The target is a bacterial DUF86 domain-containing protein.

Target sequence: MYDLEIVIDLLHKLQEALNKIQVRMQSVKSVSDLTDSAKGVEKLDLLCMPLIVIGELVKKIDKLTDQSLLKNYPAIPWAEIKGMRNIVVHDYFNIDAEEIFNTCKEDIPRLSKTVGIMISDLGRK

Starting nanobody, numbered sequentially along the chain: EVQLVESGGGLVQPGGSLTLSCAASGFSISSSSNAWYRQAPGKKRELVAGITRDGDLKYMDSVKGRFTISRDNAKNSVYLQMNSLRAEDTAVYYCATFTFTGYSFYRVWGQGTLVTVSS

Co-folded model of the target and the binder:
Amino acid sequence: MYDLEIVIDLLHKLQEALNKIQVRMQSVKSVSDLTDSAKGVEKLDLLCMPLIVIGELVKKIDKLTDQSLLKNYPAIPWAEIKGMRNIVVHDYFNIDAEEIFNTCKEDIPRLSKTVGIMISDLGRK
Amino acid sequence: EVQLVESGGGLVQPGGSLTLSCAASGFSISSSSNAWYRQAPGKKRELVAGITRDGDLKYMDSVKGRFTISRDNAKNSVYLQMNSLRAEDTAVYYCATFTFTGYSFYRVWGQGTLVTVSS
């Protein structure tokens, strides 16, 4: 049996990182917004840091729950989420802006919604 | 404060040479990876050359054999030697440094130095 208070705290930290990405994405309409100006490139870097945090938090939650929590939310590809660090660090000289954009636009909102549901579900216990 | 200041840009004829310098302050370049990027008007910023913390080198294909990245730890500086310059090398060149702290990643940019290759 895992410590519910610690897991809920980690889920809130995960939601905070997800929210940072969603807020930062509000001004990003295309990949070119991340590559074609100095401000765009800075924004790309600001998206990369919370992606690393998200991957590591998901790994930690899965470990602390002895792999028993995340399996209840099978619509999320948790293995891919745990690997998000590699999107950034695989070739950090040449970050794949298209992959970062697609992840932040498509995957992050779905994960944020699911994390909210997870927090609500655990709070009923 | 971590800071990078590029210098050495200017106007040069095709076939000419320039040396770009990147002076670092607030940290030691020996503990970081470093790179040069460039951005021409209307184009995305692209990697030109990189040198890892361990000294491994990386170059974009179009500059291999013409450009050399190097690092002088005693002067806390990174250099880009550019030879056989072509009109398509015209761009603003940016120095960047990369550090990893635990699970965090930091990239710091300089202000850029303009290189113009024109006859």

Every structure and every effect on binding here is computed by a model, not measured.

Design 1. What does Phe100Asp, in the binder's CDR3, do?

Prediction: It is expected to hurt. The ring lay against target Val89 and Tyr92, a nonpolar surface that probably suits a carboxylate poorly, and the variant cannot be placed reliably. The starting nanobody remains the current lead.

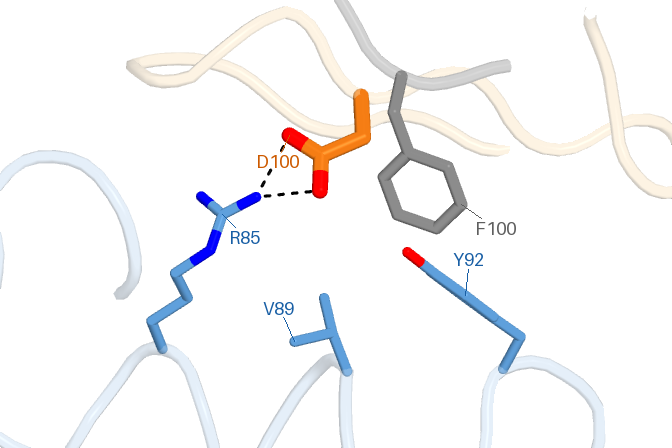
Phe100Asp, with the old side chain gray, the new one orange, and target Arg85, Val89 and Tyr92 blue. In every panel, a dashed line is a polar contact in that particular model; a bond that most other predictions lack is treated as absent in the text.

Design 2. How does Phe98Ile in CDR3 fare?

Prediction: Predicted affinity is higher, and this becomes the current lead. Both side chains touch target Tyr92 and Phe93, so the gain may reflect a better fit of the smaller, branched isoleucine.

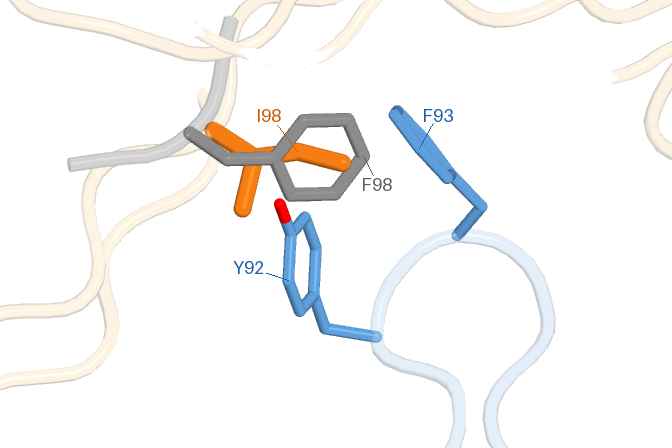
Phe98Ile beside target Tyr92 and Phe93.

Design 3. What follows from Tyr103Phe in CDR3?

Prediction: A predicted loss, so tyrosine stays. Either ring meets target Glu56, and binder Arg107 even gains a hydrogen bond to the target's Tyr92 backbone. The hydroxyl may suit the polar surroundings of Glu56.

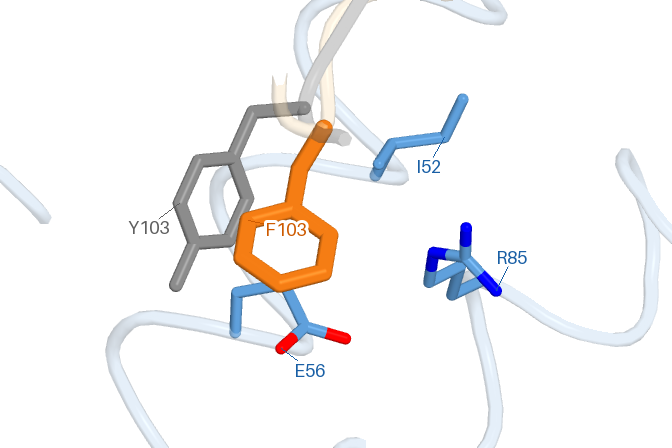
Tyr103Phe with target Ile52, Glu56 and Arg85.

Design 4. What is the effect of Phe105Arg in CDR3?

Prediction: It is predicted to bind far worse. Phenylalanine nestled among target Asp45, Cys48, Val88 and Ile95, and the variant has no dependable binding mode. This mostly nonpolar pocket probably resists burying a charge.

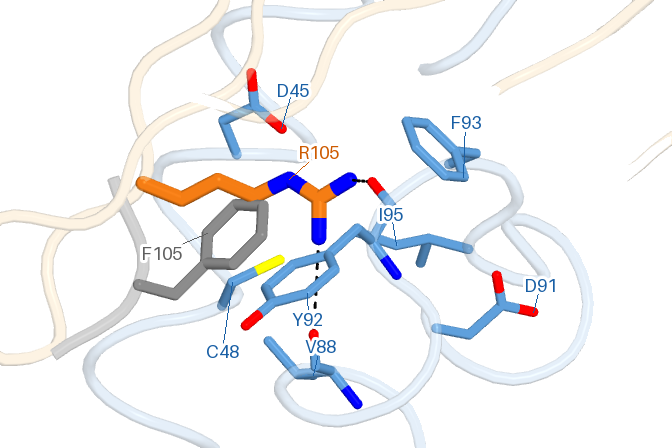
Phe105Arg among target residues including Asp45, Cys48, Val88 and Ile95.

Design 5. How does Ser28Thr in CDR1 compare?

Prediction: Predicted affinity is about the same, and the change is not kept. Neither residue steadily touches the target, though binder Leu47 picks up contact with target Asn94.

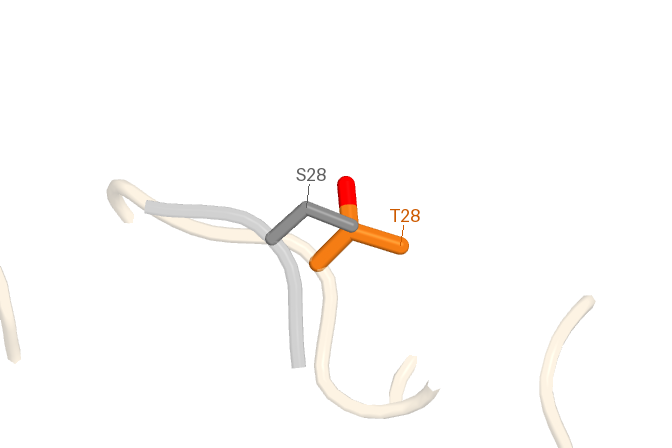
Ser28Thr, with no target residue near enough to draw.

Design 6. What does Ile98Leu do in CDR3?

Prediction: A large predicted loss. Isoleucine rested against target Tyr92 and Phe93, whereas the leucine variant docks uncertainly. The two are isomers, so the position of the branch seems to matter.

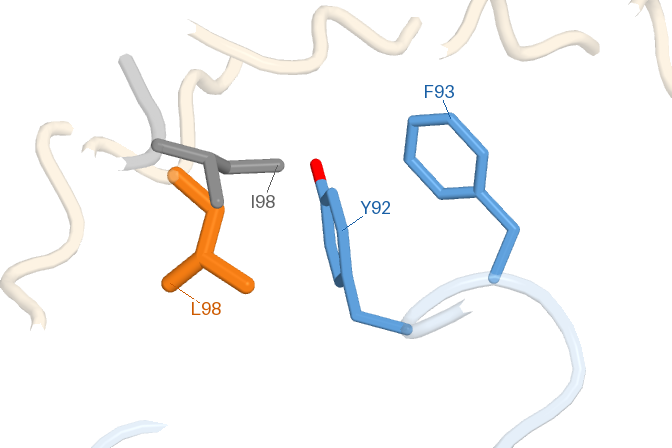
Ile98Leu beside target Tyr92 and Phe93.

Design 7. What happens with Gly102Tyr + Ser104Gly + Arg107Lys, all in CDR3?

Prediction: Predicted affinity is far lower. Gly102 grazed target Ile52 and Arg85, Ser104 brushed target Met49, and Arg107 formed a salt bridge with target Asp45. Lysine preserves the charge but not arginine's flat hydrogen-bonding group. The new complex is uncertain, and no single change can be blamed.

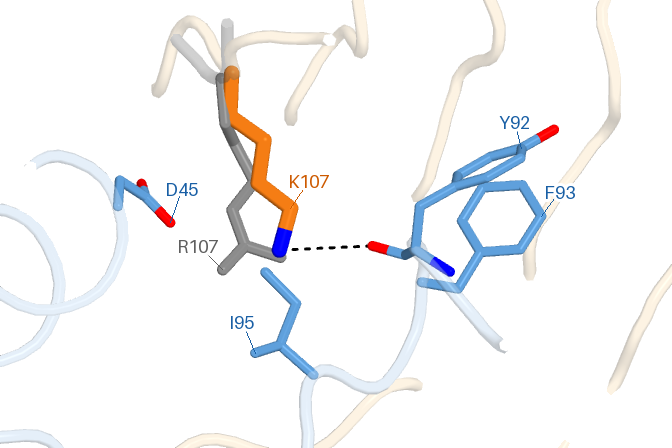
Arg107Lys with target Asp45, Tyr92, Phe93 and Ile95.

Design 8. How does Lys58His + Gly102His + Tyr103Lys, spanning CDR2 and CDR3, fare?

Prediction: It is a far poorer predicted binder, with no trustworthy placement. Lys58 formed a salt bridge with target Asp91, which a shorter, mostly neutral histidine is unlikely to replace. The ring against target Glu56 also goes, and binder position 102 gains bulk. Any of these could contribute.

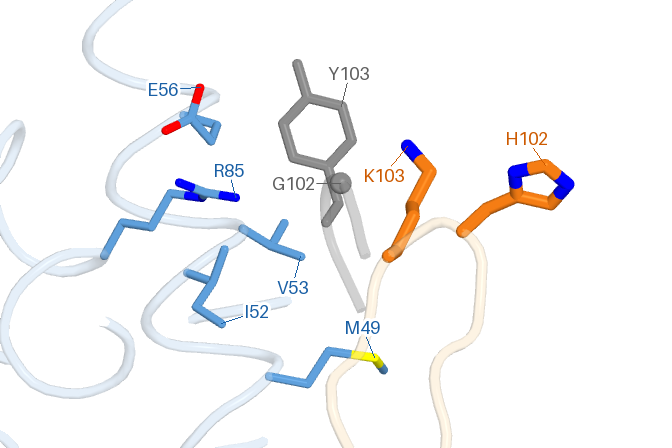
Tyr103Lys and Gly102His laid onto the earlier design's pose, near target Ile52, Glu56 and Arg85.

Design 9. What comes of Phe105Leu in CDR3?

Prediction: It is expected to hurt greatly. The ring between target Cys48, Val88 and Ile95 is gone, and the model cannot settle on a complex. Hydrophobicity alone appears insufficient here.

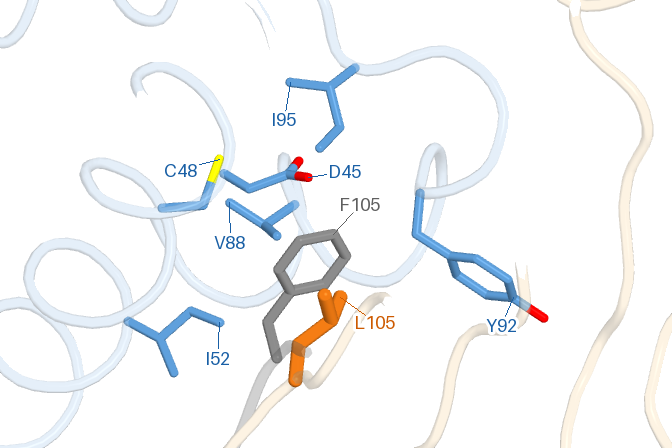
Phe105Leu near target Cys48, Val88 and Ile95.

Design 10. What about Phe105Thr?

Prediction: Predicted affinity is again far lower, and docking is unreliable. Small, polar threonine probably cannot fill the pocket that held the ring.

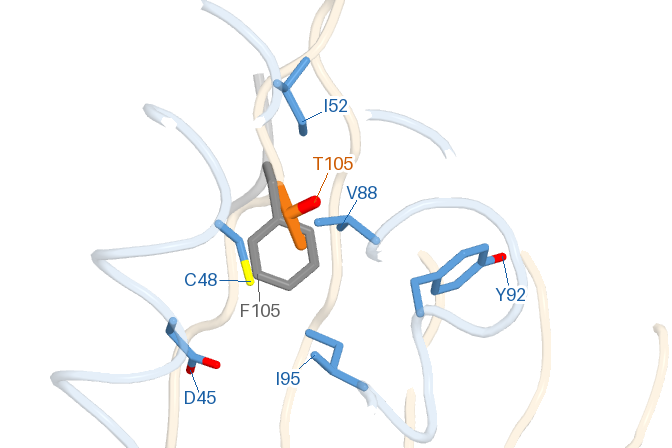
Phe105Thr laid onto the earlier design's pose, near target Cys48, Val88 and Ile95.

Design 11. How does Ile98Val in CDR3 compare?

Prediction: It is predicted to bind worse, so isoleucine stays. Valine keeps target Tyr92 but loses Phe93 in this model. It branches like isoleucine but, with one carbon fewer, may fill the space less well.

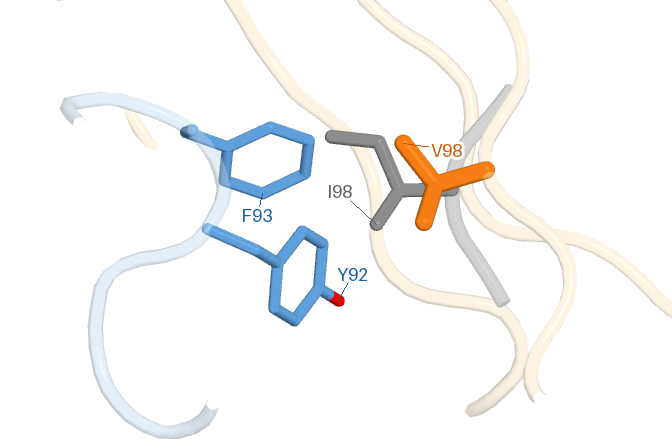
Ile98Val beside target Tyr92 and Phe93.

Design 12. What does Ser104Tyr do in CDR3?

Prediction: It is expected to help, and joins Phe98Ile in the current lead. Serine only brushed target Met49, while tyrosine lies against it. Aromatic rings pair well with methionine, which plausibly explains the gain.

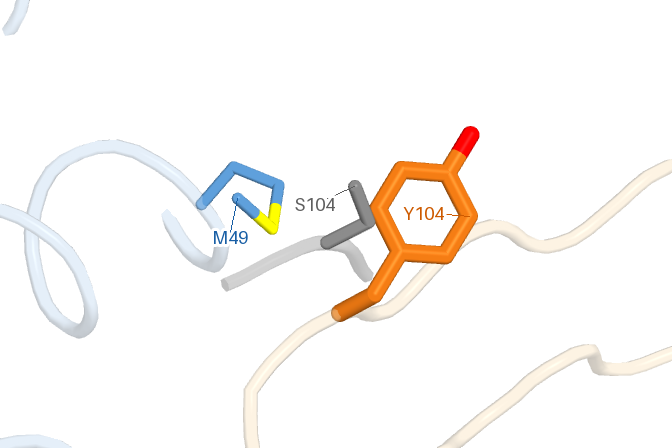
Ser104Tyr beside target Met49.

Design 13. What follows from Ile98Val + Gly102Glu + Tyr104Glu in CDR3?

Prediction: A large predicted loss. Val98 still meets target Tyr92 and Phe93, and Glu102 keeps glycine's backbone hydrogen bond to target Arg85. However, Glu104 scarcely reaches target Met49, and binder Phe100 loses target Tyr92. Weaker packing is a likely cause, though the changes' shares are unclear.

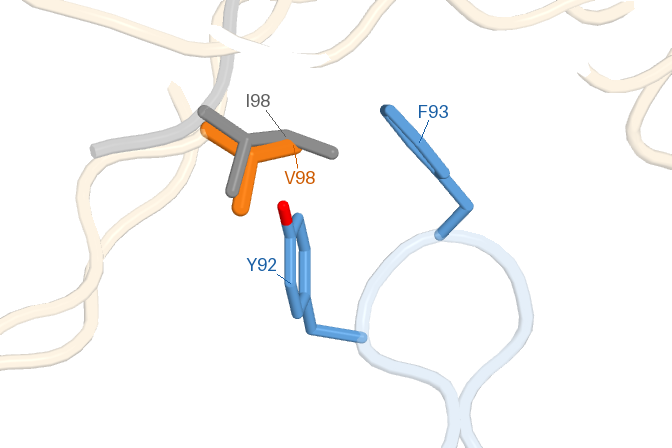
Ile98Val with target Tyr92 and Phe93.

Design 14. What does Gly102Glu do alone?

Prediction: Predicted affinity is lower, and the current lead stands. The backbone hydrogen bond to target Arg85 survives, but the new carboxylate sits near target Glu56, suggesting repulsion.

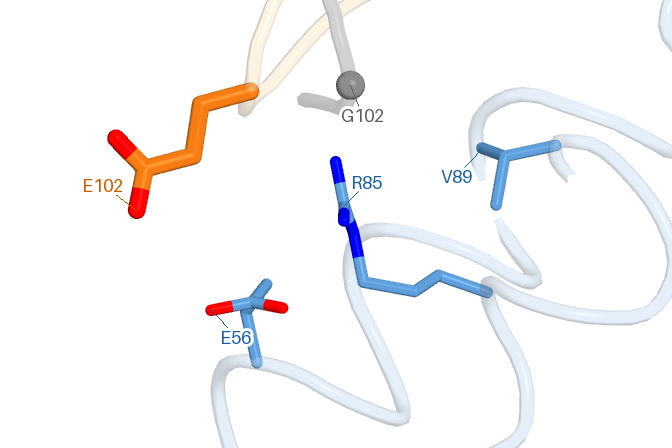
Gly102Glu with target Glu56, Arg85 and Val89.

Design 15. How does Tyr103Arg + Tyr104Ser + Phe105Thr in CDR3 fare?

Prediction: It is predicted to bind far worse. The replaced rings met the target's Glu56, Met49 and pocket around Val88, respectively, and no credible arrangement emerges without them. Phe105Thr was very damaging alone and may suffice to explain this.

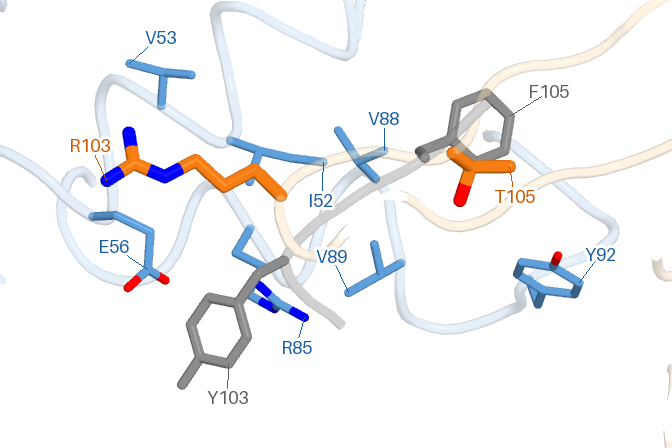
Phe105Thr and Tyr103Arg near target Ile52, Glu56, Val88 and Tyr92.

Design 16. What happens with Asn34Leu + Lys58His + Phe105Leu, one in each CDR?

Prediction: This is a far poorer predicted binder, and its position is unresolved. Asn34 only skimmed target Phe93, while Lys58 paired with target Asp91. Removing the Phe105 ring from its pocket was already costly alone, so little can be inferred about the other changes.

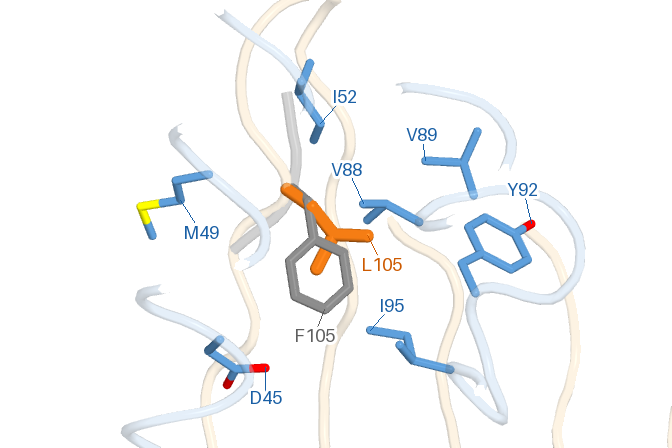
Phe105Leu near target Met49, Val88, Tyr92 and Ile95.

Design 17. What comes of Ser33Ile + Gly102Glu + Tyr106Lys, in CDR1 and CDR3?

Prediction: A predicted gain, and all three changes enter the current lead. Ile33 gives up serine's hydrogen bond to target Tyr92 but sets a larger nonpolar group against Tyr92 and Phe93. Glu102 touches target Glu56 despite their like charges, and neither residue at binder position 106 makes steady contact.

The backbone hydrogen bond to target Arg85 shifts from binder position 102 to Thr101, and binder Tyr103 now reaches target Val53 and Leu57. Meanwhile, binder Gln39 loses its hydrogen bond to the target's Asp36 backbone, and binder Phe105 leaves target Asp45. Since Gly102Glu alone was unfavorable, the benefit presumably comes from the other changes or from the combination.

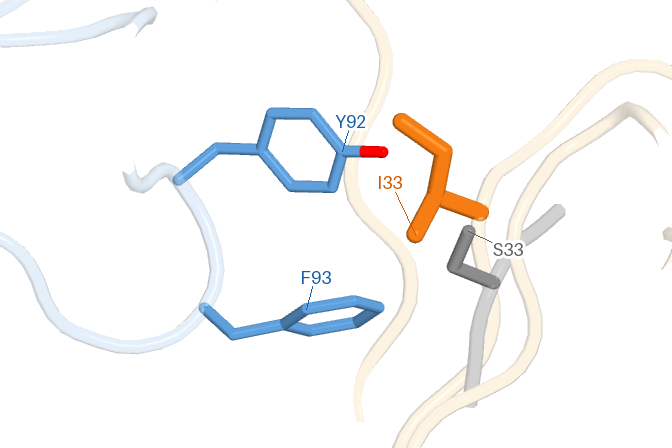
Ser33Ile beside target Tyr92 and Phe93.

Design 18. What is the effect of Thr52Val in CDR2?

Prediction: Predicted affinity is far lower, so threonine stays. Valine swaps a hydroxyl for a methyl and still touches target Phe93, while binder Tyr103 loses target Val53 and Leu57. The local contacts do not explain so large a drop.

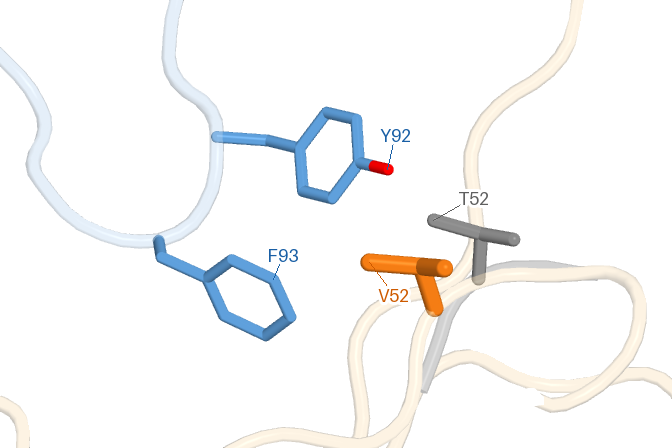
Thr52Val beside target Tyr92 and Phe93.

The best overall is Design 17, which carries Ser33Ile + Phe98Ile + Gly102Glu + Ser104Tyr + Tyr106Lys. It is predicted to bind far better than the start, with a confidently modelled interface.

Final sequence: EVQLVESGGGLVQPGGSLTLSCAASGFSISSSINAWYRQAPGKKRELVAGITRDGDLKYMDSVKGRFTISRDNAKNSVYLQMNSLRAEDTAVYYCATITFTEYYFKRVWGQGTLVTVSS

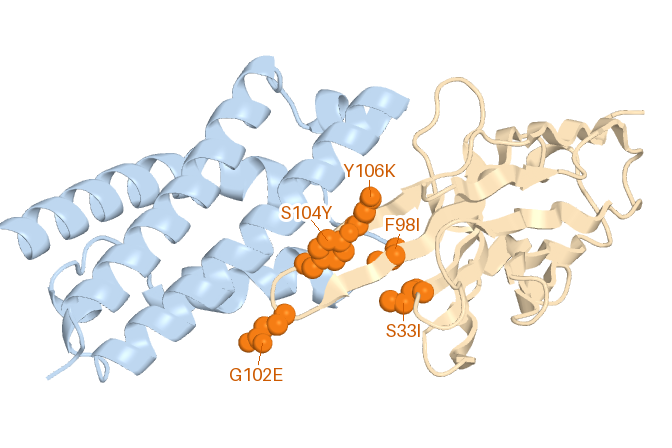
The final complex, with the target pale blue, the binder pale orange, and side chains that differ from the start as orange spheres.

The predictions favor a binder that surrounds the target's loop residues Tyr92 and Phe93 with closely fitting side chains: Ile33, Ala35, Leu47, Thr52, Ile98 and Phe100. Isoleucine is preferred at binder position 98 over phenylalanine, leucine or valine, and threonine at 52 over valine.

Along the target's helices, they favor aromatic CDR3 residues: Tyr103 against target Val53, Glu56 and Leu57, Tyr104 against target Met49, and especially Phe105 in the pocket lined by target Cys48, Met49, Ile52, Val88 and Ile95. The best model also retains salt bridges from binder Lys58 to target Asp91 and from binder Arg107 to target Asp45, plus hydrogen bonds from framework Tyr37 and Trp109, although none of these was tested alone.

On the binder, the predictions argue against replacing Phe100 with aspartate, trading Phe105 for a smaller or charged residue, removing the Tyr103 hydroxyl, or adding Glu102 by itself. Even conservative swaps at this interface can bring a large predicted loss.